# An antibody Fv against a bacterial DUF5615 family PIN-like protein

Target sequence: MKLLFDQNISPRLVRRLADIYADSIHIREIGLRDADDSVIWDYAKLHDFTIVSKDSDFQQRSLLYGSPPKFIWLRVGN

Starting Fv, numbered sequentially along each chain: VH: QVQLVESGGGVVQPGRSLRLSCAASGFTFEDKNMHWVRQAPGKGLEWVAIIRNFAGIEYYADSVKGRFTISRDNSKNTLHLQMNSLRAEDTAIYYCARLGVKTSGPHVYGFLDVWGQGTTVTVSS VL: QSVLTQPPSVSEAPRQRVTISCSGSSSNIRNSGINWYQQFPGKAPKLLIYYNNKRPSGVSDRFSGSKSGTSASLAISGLQSEDEAYYYCAATKLPSLIPVFGGGTKLTVL

Nothing here was measured in a laboratory: both structures and outcomes are computed predictions.

## CDR-H2, CDR-H3 and CDR-L3

The first mutant put tyrosine in place of heavy-chain Phe54, which lay against the target's Ser10, Pro11, His26 and Arg28, and threonine in place of light-chain Ser96, which had no consistent contact. It was expected to be a stronger binder than the start and became the reference, carrying both swaps forward. Tyr54 kept the ring's contacts and added a hydrogen bond to the backbone of target Ile9, while Thr96 only grazed target Asp23. The tyrosine hydroxyl offered a plausible explanation, but neither swap was tested alone.

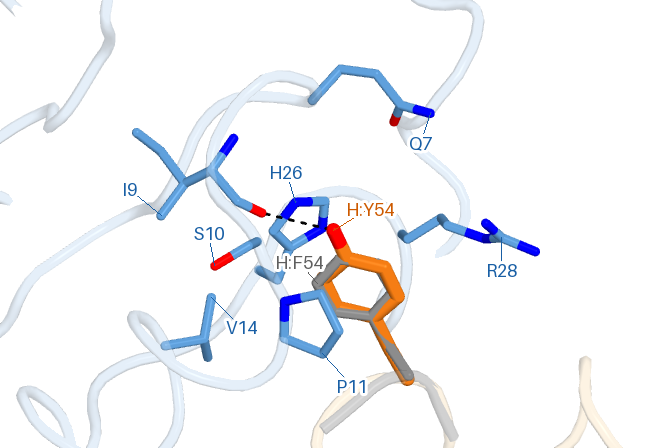
Tyrosine (orange) in place of heavy-chain Phe54 (gray), with target residues including Ile9, Pro11, His26 and Arg28 (blue). Throughout, dashed lines are the polar contacts of just the one model drawn; some don't hold up in repeat predictions, and the text doesn't count them.

Next came leucine in place of heavy-chain Val108, which touched target Ile30, Leu32 and Tyr43, and threonine in place of light-chain Leu94, which brushed target Tyr43 and His47. A much weaker binder than the reference was expected. Leu108 lost Leu32, Thr94 brushed only His47, and heavy-chain Pro106 traded target Tyr43 for Leu46. The longer leucine may have fitted this hydrophobic patch poorly, though the threonine could also have contributed.

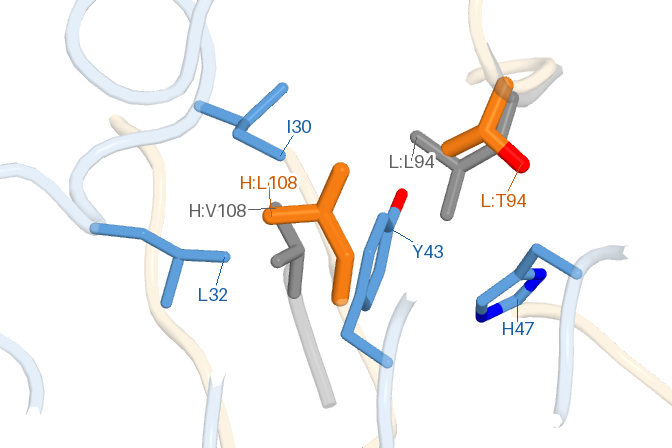
Leucine in place of heavy-chain Val108 and threonine in place of light-chain Leu94, with target Ile30, Leu32, Tyr43 and His47.

## Around target Arg15, Arg28 and Glu29

Another mutant had tyrosine in place of heavy-chain Asn33, which hydrogen-bonded to the backbone of target Glu29, and aspartate in place of heavy-chain Gly56, whose backbone bonded to target Arg15. It was expected to bind much more weakly. No reliable complex emerged, so crowding at either small residue remained a guess.

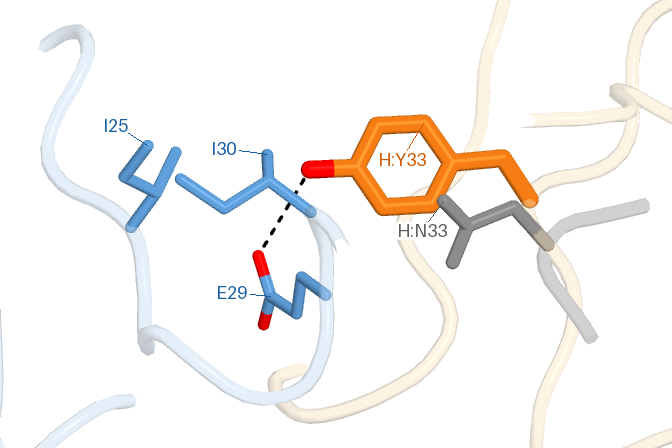
Tyrosine in place of heavy-chain Asn33, with target Ile25, Glu29 and Ile30.

Glutamate in place of heavy-chain Asp31, the salt-bridge partner of target Arg28, was paired with glycine in place of light-chain Pro95, which rested on target Asp23, Ile25 and Phe49. The expectation was a far weaker binder, and its position on the target was uncertain. The charge was preserved, so the acid's extra length or a loosened CDR-L3 may have been responsible.

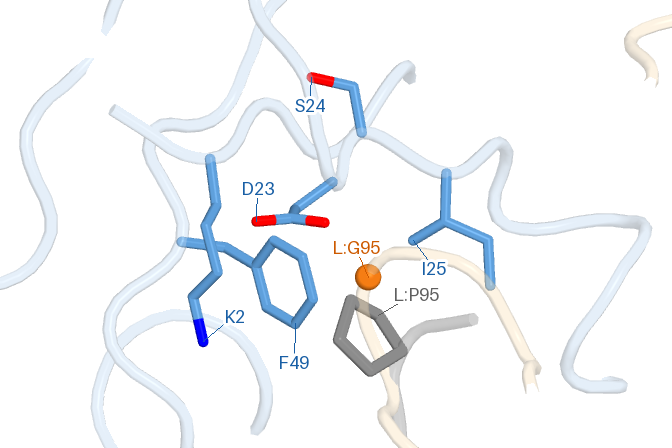
Glycine in place of light-chain Pro95, with target Asp23, Ile25 and Phe49.

A single swap put glutamate in place of heavy-chain Gly56, the backbone partner of target Arg15. This mutant was expected to be a much weaker binder. The hydrogen bond survived, but heavy-chain Ile57 lost Arg15, light-chain Leu97 lost target Ile30, and heavy-chain Tyr54 and Ala55 picked up contacts. Glutamate formed no salt bridge with the arginine, and the loop may depend on a backbone shape that glycine adopts most easily.

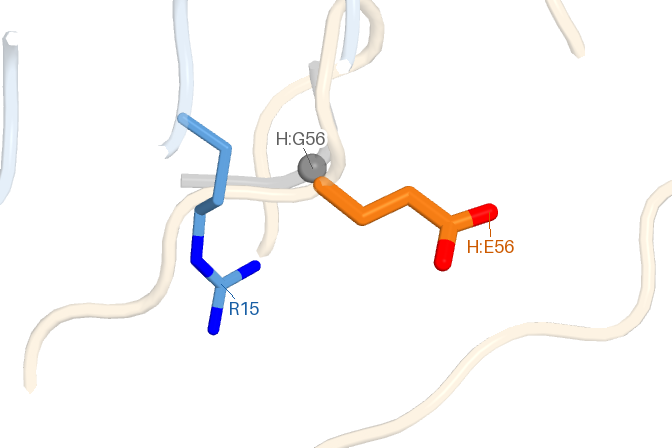
Glutamate in place of heavy-chain Gly56, with target Arg15.

## The CDR3 prolines and the polar heavy-chain contacts

Alanine in place of light-chain Pro95 changed only the residue lying on target Asp23, Ile25 and Phe49. A far weaker binder was expected. Ala95 kept Asp23 and Phe49 and reached target Lys2, but lost Ile25, and gains elsewhere did not compensate. Proline's ring probably both covered this largely nonpolar spot and stiffened the loop.

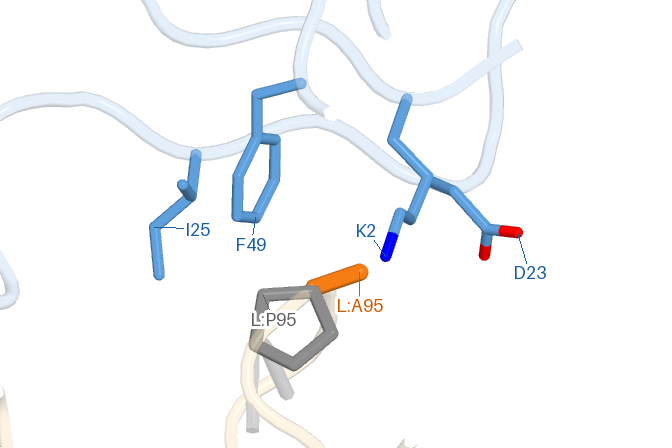
Alanine in place of light-chain Pro95, with target Lys2, Asp23, Ile25 and Phe49.

Phenylalanine in place of heavy-chain Arg52 came with histidine in place of heavy-chain Pro106. The arginine had formed a salt bridge with target Glu29, bonded to the backbone of target Ser24 and touched target Ile25; the proline had met target Asp42 and Tyr43. The pair was expected to give a much weaker binder. Phe52 stayed against Ile25 and Glu29 without either polar bond, while His106 added target Val39. Leaving Glu29 without its countercharge was plausibly costly, though the swaps were not separated.

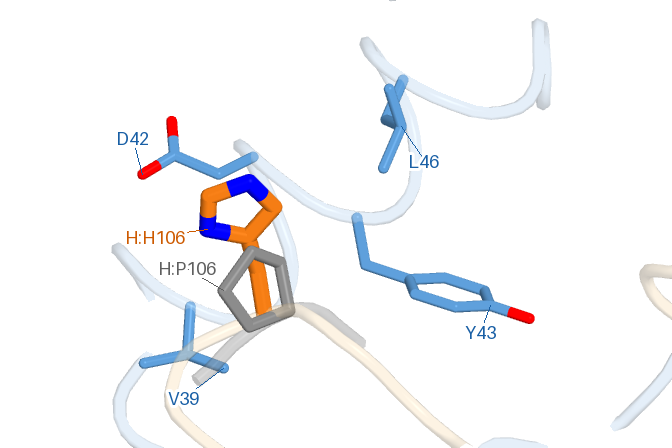
Histidine in place of heavy-chain Pro106, with target Val39, Asp42, Tyr43 and Leu46.

With proline in place of heavy-chain Asp31, the partner of target Arg28, the Fv was expected to be a far weaker binder. It could not be placed reliably on the target. Proline cannot form the salt bridge and may also have distorted CDR-H1.

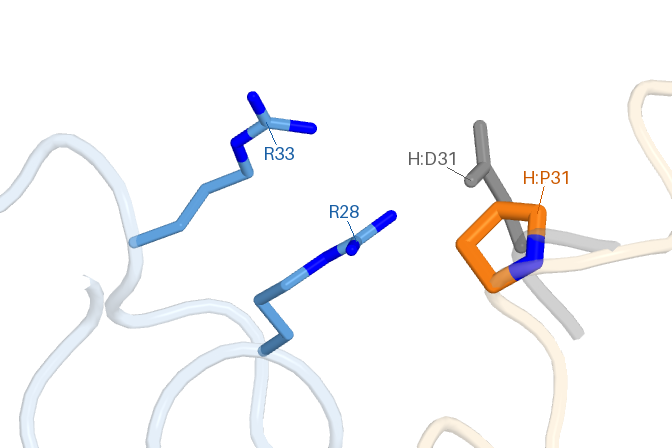
Proline in place of heavy-chain Asp31, with target Arg28 and Arg33.

The next mutant had arginine in place of heavy-chain Tyr54, which contacted target Ile9, Ser10, Pro11, His26 and Arg28, and leucine in place of heavy-chain Glu58, which formed a salt bridge with target Arg15. Much weaker binding was expected, with no trustworthy arrangement of the complex. Adding a positive charge and removing a negative one probably suited these target arginines poorly.

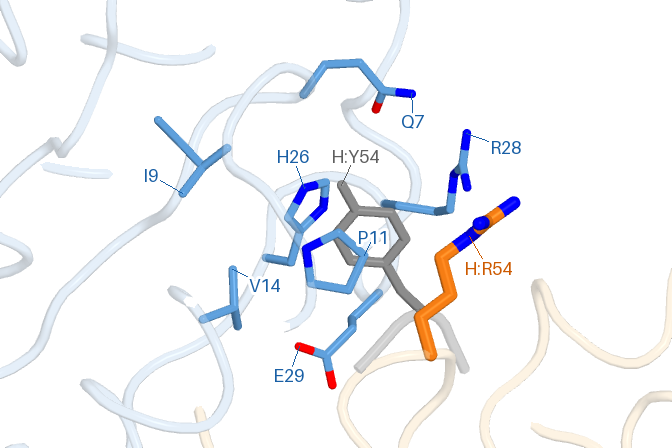
Arginine in place of heavy-chain Tyr54, with target Ile9, Pro11, His26 and Arg28.

Histidine in place of heavy-chain Pro106, which lay on target Asp42 and Tyr43, was then combined with valine in place of light-chain Pro95, which lay on target Asp23, Ile25 and Phe49. This was expected to be a much weaker binder. His106 exchanged Tyr43 for target Val39, and Val95 lost Ile25, as alanine had. Either loop may have needed proline's shape and rigidity.

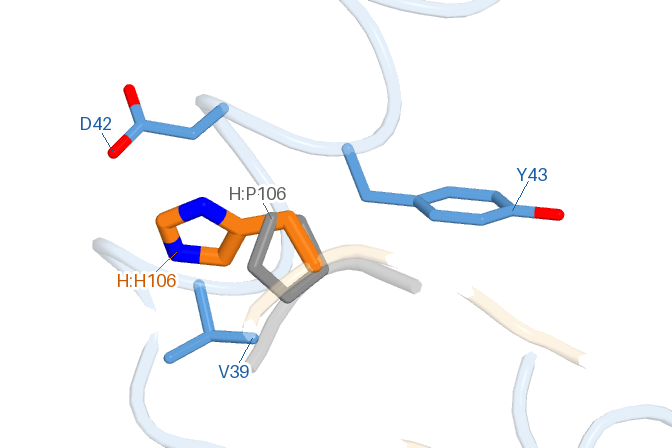
Histidine in place of heavy-chain Pro106, with target Val39, Asp42 and Tyr43.

Asparagine in place of heavy-chain Tyr54, whose ring sat against target Pro11, His26 and their neighbours, accompanied phenylalanine in place of heavy-chain His107, which skimmed target Leu46. The expected result was a far weaker binder. Its contacts could not be read with confidence, but a small amide seemed unlikely to replace an aromatic ring's broad surface.

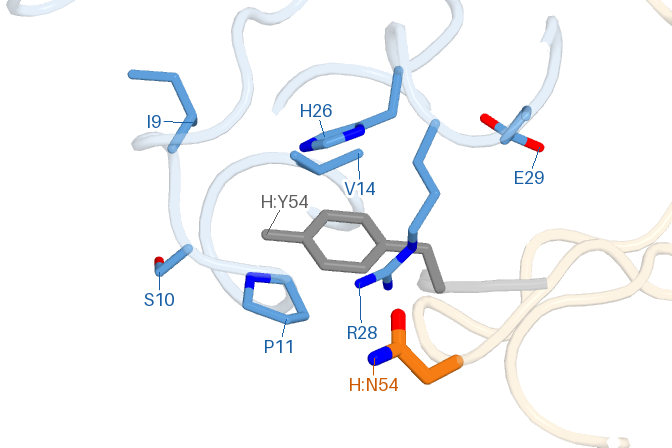
Asparagine in place of heavy-chain Tyr54, with target Ile9, Pro11, His26 and Arg28.

Tryptophan went in place of both heavy-chain Asp31, which paired with target Arg28, and light-chain Pro95, which touched target Asp23, Ile25 and Phe49. The mutant was expected to bind far more weakly and had no dependable modelled position. The missing charge, the added bulk or both could have been to blame.

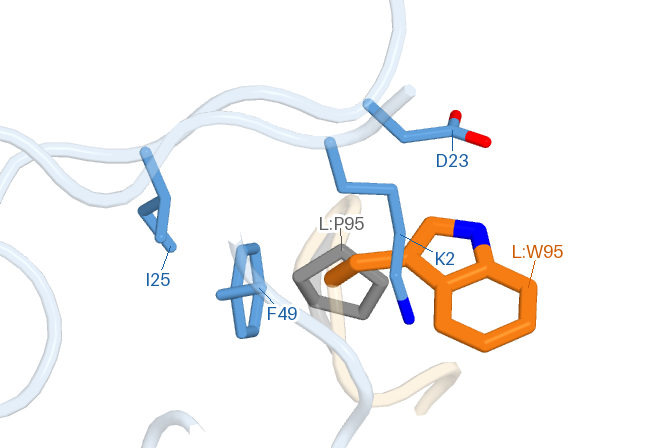
Tryptophan in place of light-chain Pro95, with target Lys2, Asp23, Ile25 and Phe49.

Alanine in place of heavy-chain Arg52, which bonded to target Ser24 and Glu29, was joined by methionine in place of heavy-chain Val108, which met target Ile30, Leu32 and Tyr43. A much weaker binder was expected, and the interface was left unresolved. Alanine cannot make arginine's side-chain bonds, and methionine, like leucine, may have been too long.

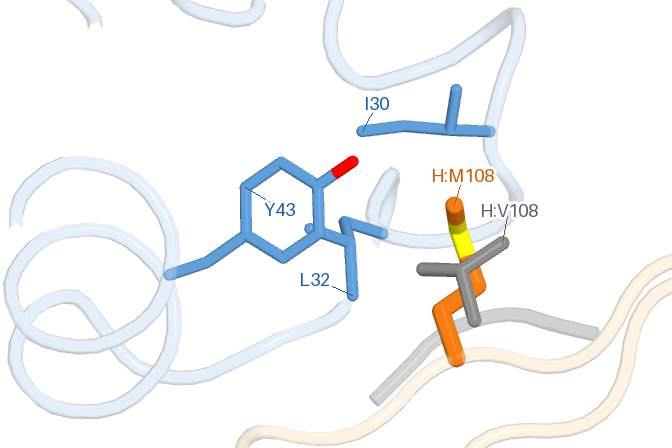
Methionine in place of heavy-chain Val108, with target Ile30, Leu32 and Tyr43.

A further mutant carried isoleucine in place of heavy-chain Asn33, which bonded to the backbone of target Glu29, and proline in place of heavy-chain Glu58, which paired with target Arg15. It was expected to be a far weaker binder. No credible complex showed why, although neither new side chain could reproduce the old polar bond.

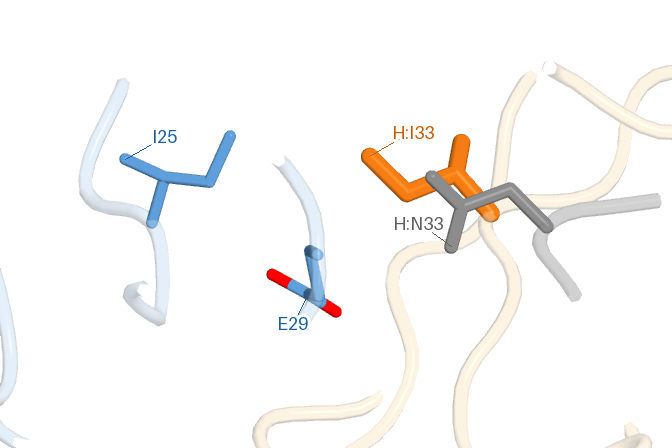
Isoleucine in place of heavy-chain Asn33, with target Ile25 and Glu29.

## CDR-H3 against the target's helices

Aspartate in place of heavy-chain Pro106, which leaned on target Asp42 and Tyr43, was tried alone. Binding was expected to be much weaker, and the Fv's placement was uncertain. Repulsion from Asp42 was one plausible cause; losing proline's backbone constraint was another, and would also fit the histidine mutants.

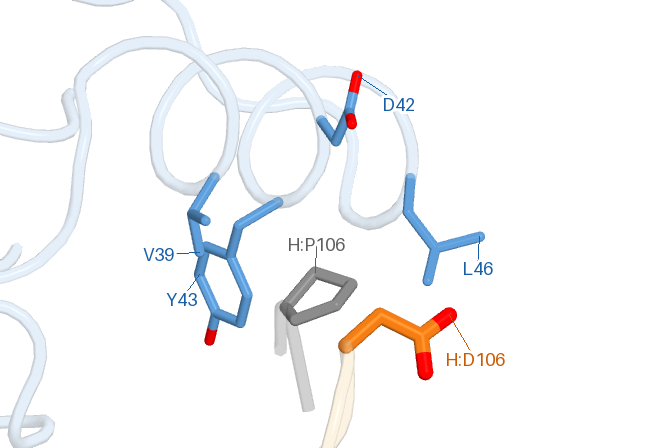
Aspartate in place of heavy-chain Pro106, with target Val39, Asp42, Tyr43 and Leu46.

Leucine went in place of heavy-chain Gly110, which had made no lasting contact with the target. This mutant was expected to be a much stronger binder and became the reference. Leu110 reached target Ile30, already touched by heavy-chain Val101 and Val108. Light-chain Leu94 settled against target His47, and light-chain Pro95 added target Lys2 and Ser24, while heavy-chain Arg52, Ile57 and Thr103 lost target Ile25, Arg15 and Leu32, respectively. The leucine probably filled a gap in the hydrophobic cluster around Ile30.

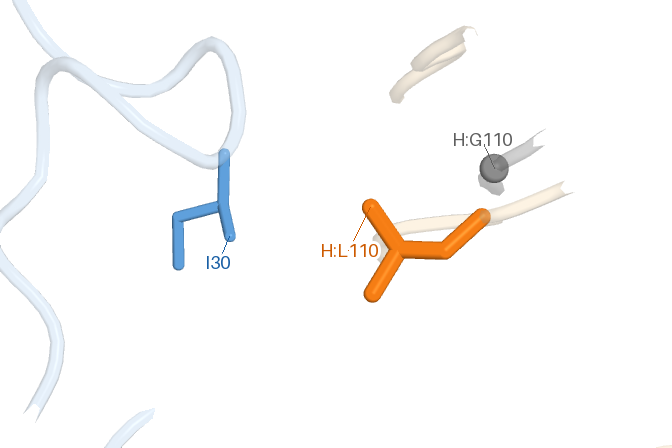
Leucine in place of heavy-chain Gly110, with target Ile30.

On that reference, phenylalanine was put in place of heavy-chain His107, which only just reached target Leu46. The mutant was expected to bind about equally well, and the swap was not kept. Phe107 made fuller contact with Leu46, as did light-chain Thr96 with target Asp23, but these contacts apparently added little. This tolerance suggested that heavy-chain Asn54 had been the problem in the earlier pairing, albeit on a different reference.

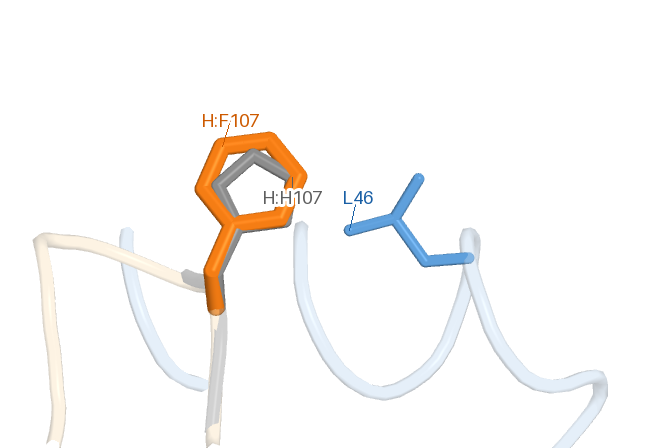
Phenylalanine in place of heavy-chain His107, with target Leu46.

## The whole interface

The best design combined heavy-chain Tyr54 and Leu110 with light-chain Thr96, and was expected to be a much stronger binder than the starting Fv.

Its sequence: VH: QVQLVESGGGVVQPGRSLRLSCAASGFTFEDKNMHWVRQAPGKGLEWVAIIRNYAGIEYYADSVKGRFTISRDNSKNTLHLQMNSLRAEDTAIYYCARLGVKTSGPHVYLFLDVWGQGTTVTVSS VL: QSVLTQPPSVSEAPRQRVTISCSGSSSNIRNSGINWYQQFPGKAPKLLIYYNNKRPSGVSDRFSGSKSGTSASLAISGLQSEDEAYYYCAATKLPTLIPVFGGGTKLTVL

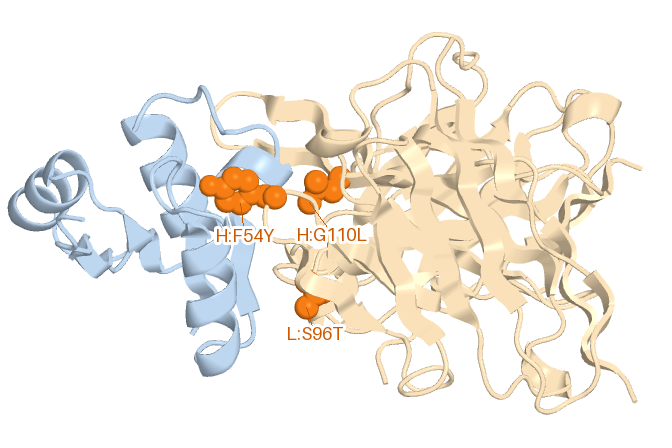
The final complex, with the target pale blue, the Fv pale orange and the side chains that differ from the start as orange spheres.

The predictions favored a hydrophobic cluster around target Ile30, formed by heavy-chain Val101, a compact Val108 and Leu110, the only swap shown to help by itself. They also favored an aromatic ring at heavy-chain position 54, where tyrosine finally hydrogen-bonded to both target Ile9 and His26.

The preferred polar contacts matched the target's charges and exposed backbone: heavy-chain Asp31 with target Arg28, heavy-chain Arg52 with target Glu29 and Ser24, and heavy-chain Asn33 with the Glu29 backbone. Evidence for heavy-chain positions 33, 52, 54 and 108 came only from paired swaps.

The predictions argued against replacing heavy-chain Pro106 or light-chain Pro95, putting acids at heavy-chain positions 56 or 106, or giving up salt bridges. They favored keeping these contacts and adding nonpolar bulk where an unused position faced the target's Ile30.